The binder covers a mostly helical patch of DNA polymerase III subunit gamma/tau, where hydrophobic side chains lie among charged ones, beside an arginine-rich pair of strands and their connecting loop. The structures and binding effects described here all come from computation, and none has been measured.

Target sequence: MKFSTREDIEAPADYVFSQVSDFASFERRALRHGAQVSRVDQNGGTPDVGTQWKIAFKFRGRNRKLDATLEEIESPVGYSVAGASDGMTIRTNVELVPLSPTRTRILVGVELRSKSFTARLVLESMKLAKTKLNKRFRARVVEFAEDIEDRYRKGG

Starting minibinder, 67 residues: DQERLKRLLKRKLRRFIRRVDDPRARRILRRALDYLENGNPDDDELQSILDFLHFFYYLYGIDDDFV

This is the structural model for those sequences.
Amino acid sequence: MKFSTREDIEAPADYVFSQVSDFASFERRALRHGAQVSRVDQNGGTPDVGTQWKIAFKFRGRNRKLDATLEEIESPVGYSVAGASDGMTIRTNVELVPLSPTRTRILVGVELRSKSFTARLVLESMKLAKTKLNKRFRARVVEFAEDIEDRYRKGG
Amino acid sequence: DQERLKRLLKRKLRRFIRRVDDPRARRILRRALDYLENGNPDDDELQSILDFLHFFYYLYGIDDDFV
């Protein structure tokens, strides 16, 4: 199952890339929502291909785990992250297309695949509600894109 | 306790199947029920079916108290 969208951002590609690849910011957001996040790569340096995160969180009283690996990254072009949780795989792709020196198009794609019977039930259910879920996905990307644009205008 | 959770999940699934008008959604719910009745789910699978039900409630706007 795949969700994808594109948005235009009034900011240069280098700036947009710095915002969408700020993985430390994403880690802090997860921590604020009660998740535990750790890097598997012991150096703690700037994320690069092969960087791995282990994310632990609670969902409805159960401890859940997500392993994430940065598989591709090229500034200011984009990146790919592969995620795995029990029974489910998640692949996220972010691509930037410079439209002008001050305007960038972001392409965001998320692909979900099931490895278990119960995860398959969830994906089949998501397909029934794809229109509703796609609207929510788009809305979140729009909000993220607008936040980047606003930050650039204020401090860019 | 496995047996208690399994019985609870079967009851919830049967109630949900009666309330859902979409035949595609009903088919998915029946597959989950069939697995509980005729399969041998372990504890992790029972918890995953519970998670599946809560996701379905979210999609259809049904409160958790219908569980």

The binder uses its second and third helices. From helix 2, Arg24 and Ile28 lean on target Leu128, Arg31 forms a salt bridge with target Glu124, and Tyr35 meets target Phe117. From helix 3, Phe52, Phe55, Phe56 and Leu59 cover the target stretch from Leu121 to Ala129, while Asp51 pairs with target Arg62 and Arg64. Every swap is in the binder, and each round is compared with the running best, initially this starting design.

## Round 1: Y58V

Y58V leaves predicted binding about the same. Binder Tyr58 lies against target Arg136 and hydrogen bonds to it, whereas valine only grazes target Arg60. Binder Phe56 also loses contact with target Ser125. These contacts appear dispensable, but the swap gains nothing and is dropped.

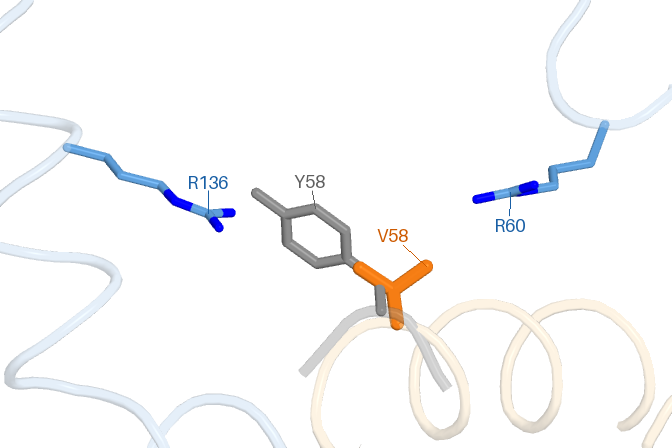
Y58V near target Arg60 and Arg136, with the old side chain gray, the new one orange and target residues blue. In every panel, a dashed line is a polar contact in that particular model; the description keeps to bonds found in a majority of the models.

## Round 2: I28R/F55I

I28R/F55I is predicted to diminish binding sharply. Binder Ile28 normally rests against target Glu124 and Leu128, and Phe55 against target Val122, Ser125 and Met126. The variant has no reliable docked structure, so new contacts cannot be read. Putting a charge against leucine could be costly, but this round cannot separate the swaps.

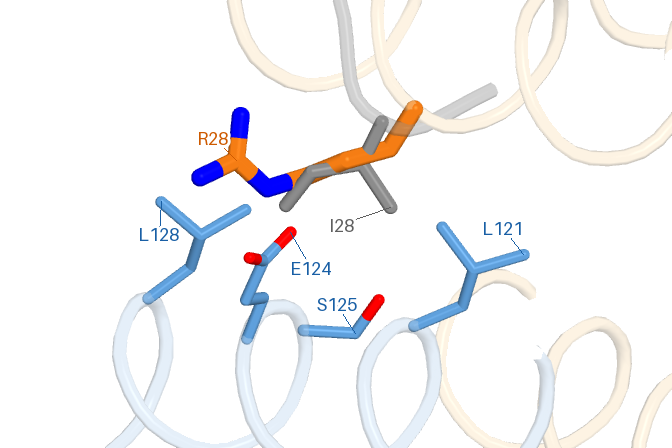
I28R with target Leu121, Glu124, Ser125 and Leu128.

## Round 3: A25L/Q47F/D51E

A25L/Q47F/D51E ranks far lower. In the running best, Ala25 brushes target Leu128, Gln47 contacts target Arg62 and shares a backbone hydrogen bond with it, and Asp51 supplies the salt bridges to target Arg62 and Arg64. All the replacements are larger, so crowding is possible, but the binder's placement becomes uncertain and no single swap can be blamed.

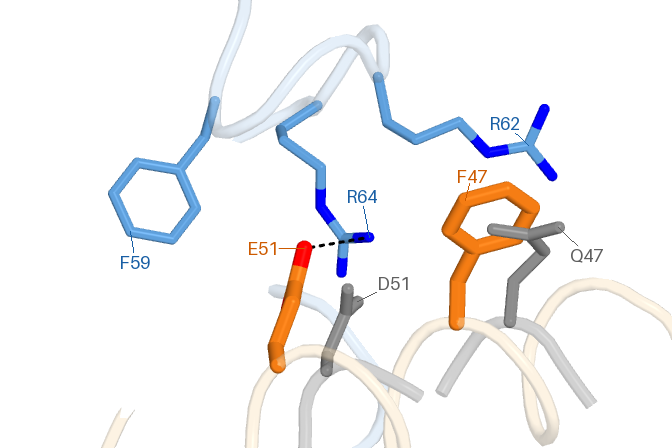
D51E and Q47F with target Phe59, Arg62 and Arg64.

## Round 4: I28S

I28S is expected to reduce affinity. Serine is small and polar, and probably cannot cover target Leu128 and the carbon stem of target Glu124 as isoleucine does. No dependable complex emerges to confirm that, but this lone swap shows that binder position 28 matters.

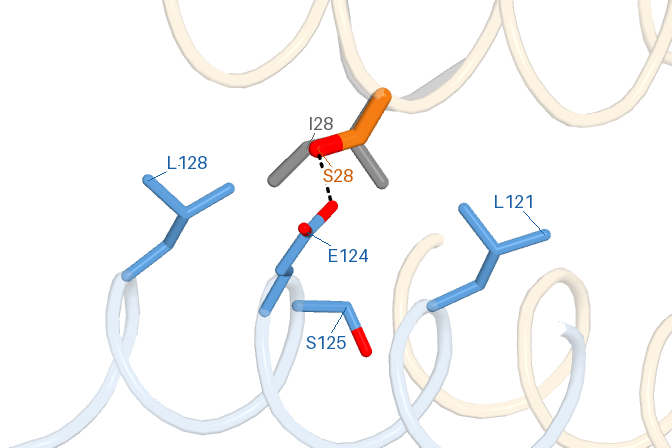
I28S with target Leu121, Glu124, Ser125 and Leu128.

## Round 5: I28Y

For I28Y, the predicted effect is negative, and the binding arrangement is again unresolved. Tyrosine offers plenty of nonpolar surface, but as a long, flat ring with a hydroxyl tip. Taken with serine, it suggests that the spot beside target Leu128 prefers a compact aliphatic shape.

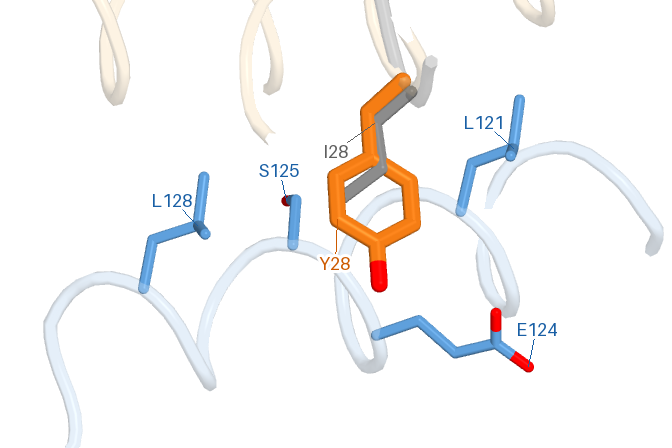
I28Y with target Leu121, Glu124, Ser125 and Leu128.

## Round 6: A32L

A32L is predicted to diminish binding severely. Ala32, on binder helix 2, makes only glancing contact with target Leu121. That might look like a gap to fill, yet with leucine the binder finds no convincing position on the target. A likely reading is that the helices approach too closely here for a bigger side chain.

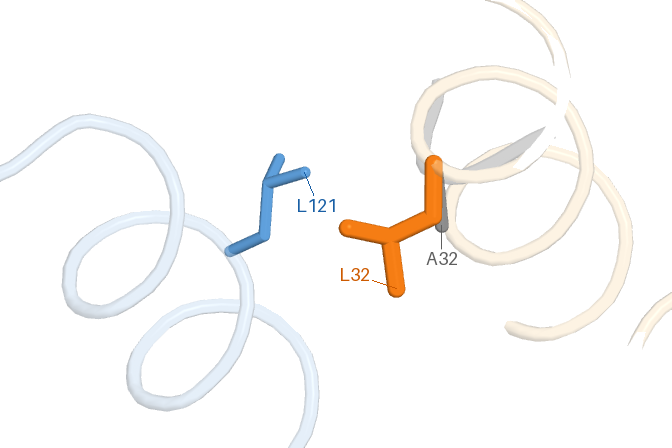
A32L beside target Leu121.

## Round 7: A32V/H54Q

With A32V/H54Q, affinity is expected to fall steeply. Valine adds bulk beside target Leu121, while glutamine replaces the binder histidine that lies against target Arg60. The modelled complex is too uncertain to interpret. Crowding at position 32 would agree with round 6, though losing His54 may contribute.

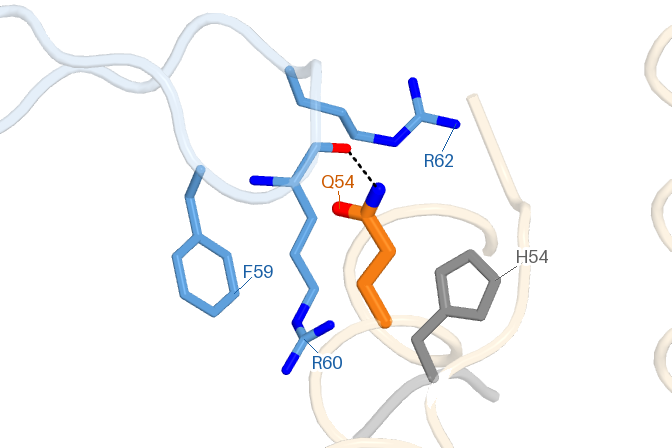
H54Q with target Phe59, Arg60 and Arg62.

## Round 8: D51T

D51T ranks level with the running best and is not kept. The binder gives up Asp51's salt bridges to target Arg62 and Arg64, and threonine hydrogen bonds to Arg62 instead. Salt bridges at an interface's edge compete with water, which may explain why a neutral polar group does about as well.

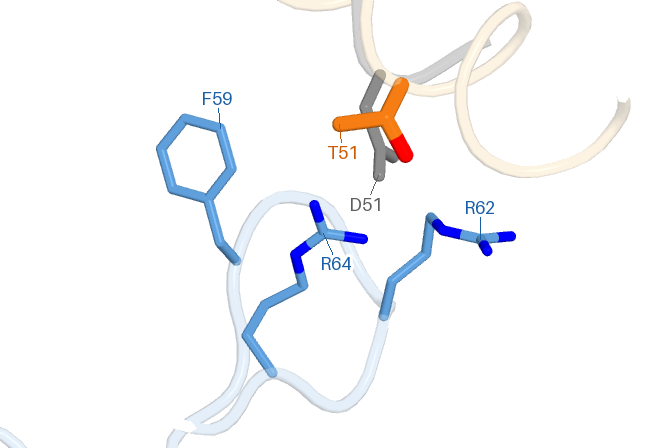
D51T with target Phe59, Arg62 and Arg64.

## Round 9: A32V/Q47R/F56N

The predicted effect of A32V/Q47R/F56N is strongly negative, with no trustworthy pose to inspect. Each swap is a plausible cause. Valine again enlarges binder position 32, Arg47 puts a positive charge where glutamine meets target Arg62, and Asn56 removes a hydrophobic ring that rests on target Ser125.

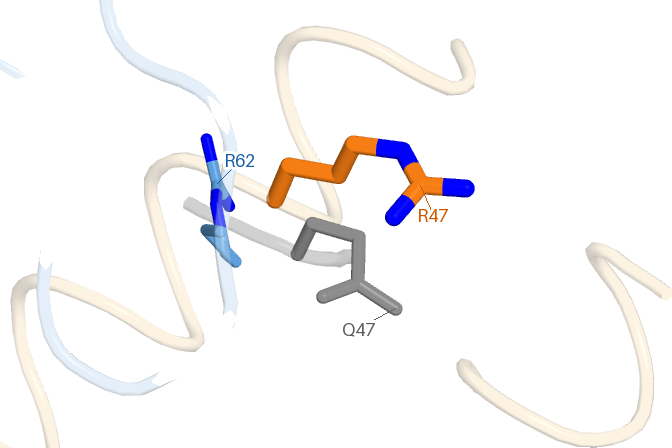
Q47R beside target Arg62.

## Round 10: I28Q/Y58F

I28Q/Y58F ranks lower, and its docking is uncertain. Phenylalanine lacks the hydroxyl that lets binder Tyr58 hydrogen bond to target Arg136, but round 1 loses that bond at no evident cost. Suspicion therefore falls on the polar glutamine next to target Leu128, although it is not tested alone.

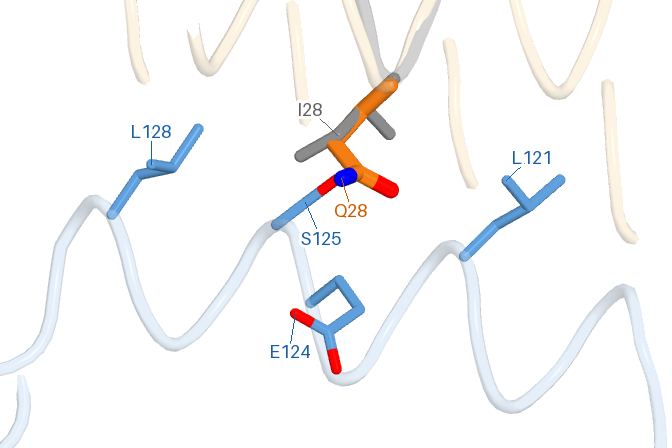
I28Q with target Leu121, Glu124, Ser125 and Leu128.

## Round 11: F52K

F52K is expected to reduce affinity greatly. Binder Phe52 sits against target Leu121 and Val122, in the middle of the hydrophobic patch. The variant yields no credible complex, presumably because lysine removes the broad ring and brings a charge to a surface that cannot compensate for it.

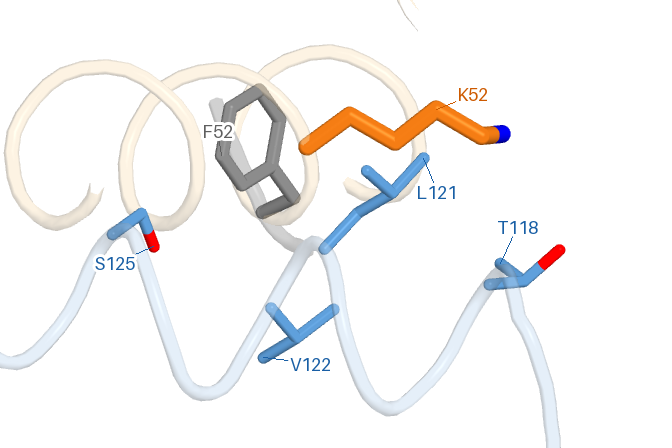
F52K with target Thr118, Leu121, Val122 and Ser125.

## Round 12: D51W

D51W makes little difference to predicted binding. Tryptophan trades the aspartate's salt bridges for close contact with target Phe59 and Arg64, and binder Gln47 loses its backbone hydrogen bond with target Arg62. Aromatic rings suit both phenylalanine and arginine neighbors, so gains and losses may cancel. The running best keeps Asp51.

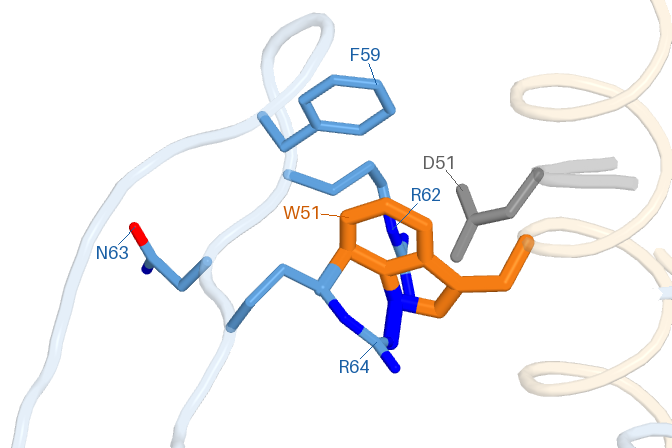
D51W with target Phe59, Arg62, Asn63 and Arg64.

## Round 13: D64Y

For D64Y, the predicted effect is neutral. Asp64, in the binder's terminal loop, only skims target Arg60, and tyrosine makes no lasting contact with the target. The position seems too peripheral to matter much, and the starting design remains the running best.

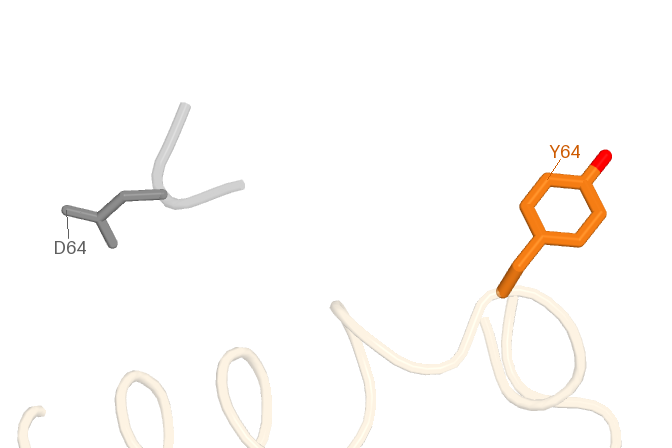
D64Y, with the old binder laid onto the new pose and no target residue close enough to be drawn.

## Round 14: Y60H

Y60H is predicted to boost binding and becomes the running best. At the end of binder helix 3, tyrosine hardly reaches target Leu128, whereas histidine settles against it. Binder Asp51 also draws closer to target Arg62. Meanwhile, binder Phe56, Tyr58 and Leu59 lose close contact with target Ser125, Arg136 and Ala129, respectively. The smaller ring may simply fit better, enough to outweigh those losses.

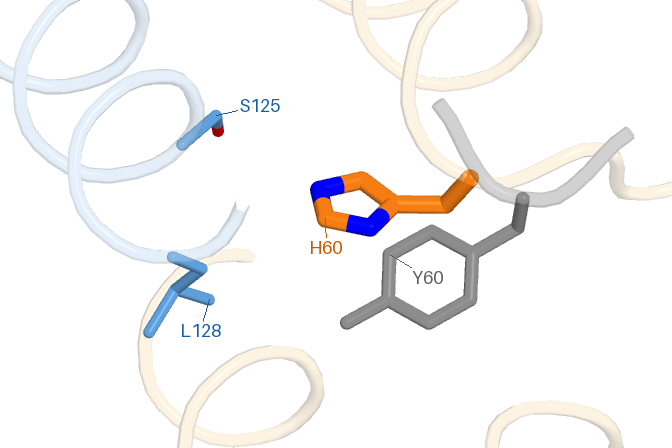
Y60H with target Ser125 and Leu128.

## Round 15: D44E/S48D

D44E/S48D is expected to enhance affinity, and both swaps carry forward. Binder Asp48 keeps serine's contact with target Thr118 and adds salt bridges to target Arg62 and Arg64. Glu44 just reaches Arg62, where Asp44 has no stable contact. Elsewhere, binder Leu59 regains target Ala129, Arg31 slips off target Leu121, and Asp51 lies less snugly against target Arg62. The added negative charge facing the arginines is the likeliest benefit, though neither swap is tested separately.

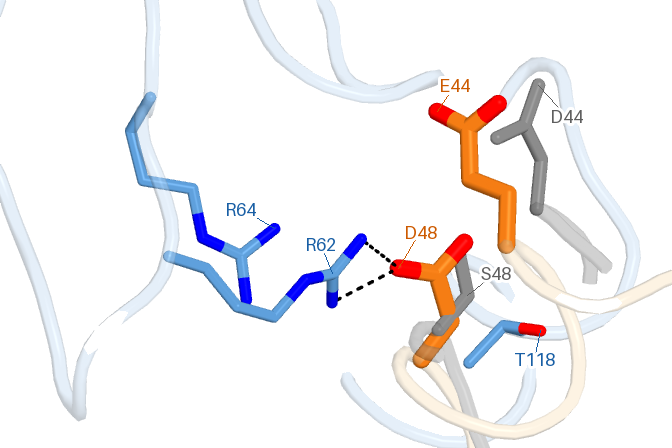
S48D and D44E with target Arg62, Arg64 and Thr118.

## Round 16: F52M

F52M ranks lower than the new running best. Methionine holds on to target Leu121 but loses target Val122. The binder appears to shift: Tyr35 and Glu45 meet target Thr118 and Arg31 meets target Leu121, while Asp48 loses its salt bridges and Leu59 leaves target Ser125. Hydrophobicity alone seems insufficient here, and phenylalanine's broad, rigid ring may hold helix 3 in place.

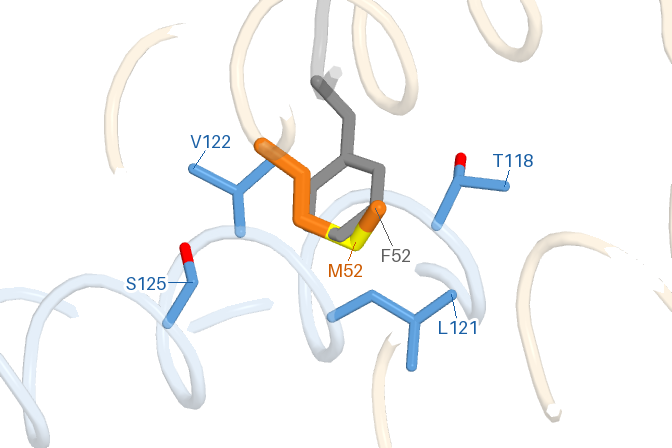
F52M with target Thr118, Leu121, Val122 and Ser125.

## Round 17: K10I/Y58E/F66L

Expected affinity is essentially unchanged by K10I/Y58E/F66L, so the set is dropped. Binder positions 10 and 66 stay clear of the target before and after. Glu58 exchanges tyrosine's hydrogen bond to target Arg136 for a salt bridge with target Arg60. As in round 1, position 58 looks tolerant.

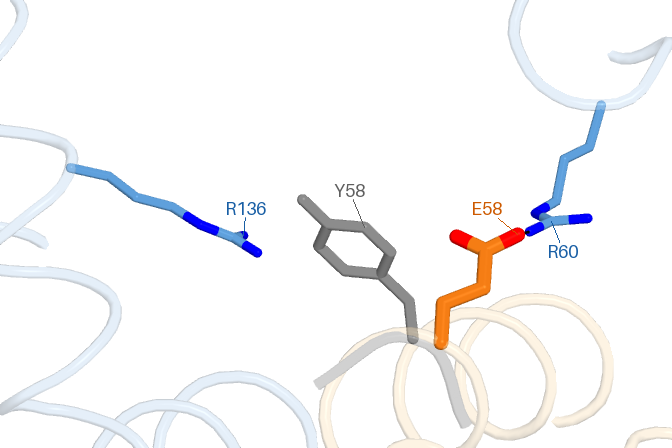
Y58E with target Arg60 and Arg136.

## Round 18: R27S/A32G

R27S/A32G ranks about even with the running best and is not adopted. Binder position 27 has no persistent target contact with either residue. Gly32, like alanine, lightly touches target Phe117 and Leu121, and binder Arg31 regains contact with Leu121. That glycine is tolerated, when every design with leucine or valine here fares badly, supports the idea of limited room.

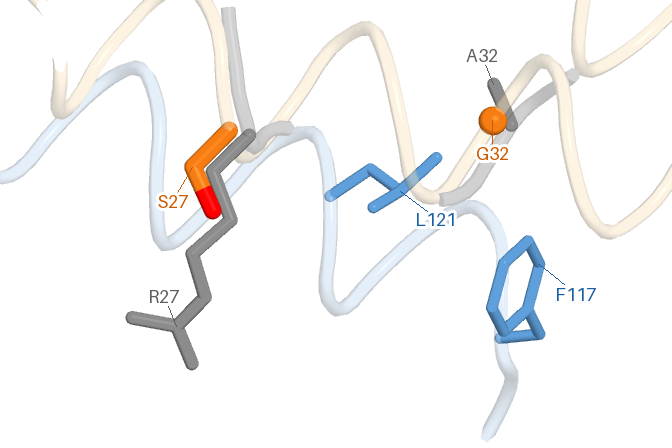
A32G and R27S with target Phe117 and Leu121.

## Round 19: R15E/A32G/F55I

The predicted effect of R15E/A32G/F55I is positive, and all three swaps are kept. Binder Ile55 retains phenylalanine's contact with target Val122 and exchanges target Met126 for target Phe59. Binder Asp51 also meets Phe59, and Gln47 recovers its backbone hydrogen bond with target Arg62, suggesting that helix 3 sits closer to the strands.

Gly32 keeps alanine's light contacts. Position 15, on binder helix 1, stays off the interface, though glutamate makes the overall charge better suited to a basic target surface. No swap can take sole credit. F55I also appears in round 2, so that loss probably owes more to I28R, although the backgrounds differ.

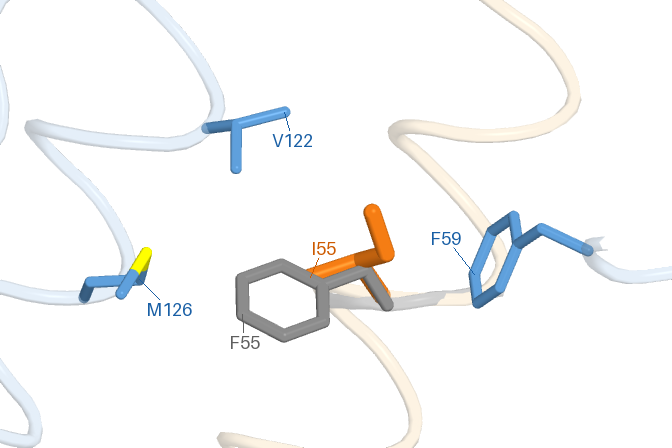
F55I with target Phe59, Val122 and Met126.

## The final design

The overall best comes from round 19 and carries R15E/A32G/D44E/S48D/F55I/Y60H. It ranks far higher than the start, and its interface is predicted with confidence.

Final sequence: DQERLKRLLKRKLREFIRRVDDPRARRILRRGLDYLENGNPDDEELQDILDFLHIFYYLHGIDDDFV

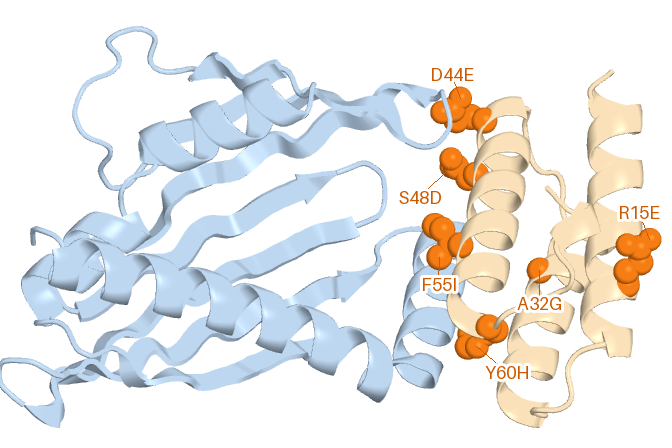
The whole final complex, with the target pale blue, the binder pale orange and side chains that differ from the start as orange spheres.

## What this target wants

The predictions favor a closely fitted hydrophobic center. Binder position 28 does best as isoleucine, against target Leu121, Glu124 and Leu128, and position 52 as phenylalanine, against target Leu121 and Val122. Position 32 should stay as small as alanine or glycine. In the final model, Ile55 spans target Phe59 and Val122, and Leu59 covers target Ser125, Met126, Ala129 and Leu133, though neither is tested alone. Histidine is favored over tyrosine at binder position 60, where it rests on target Leu128 and hydrogen bonds to the backbone of target Ser125.

At the edge, the predictions favor acidic side chains facing target Arg62 and Arg64, with binder Asp48 and Asp51 forming the salt bridges. Position 51 also accepts threonine or tryptophan, and positions 58 and 64 look forgiving. The changes to avoid are polar, charged or bulky aromatic residues at binder position 28, added bulk at 32, and trading the ring at 52 for a flexible or charged chain.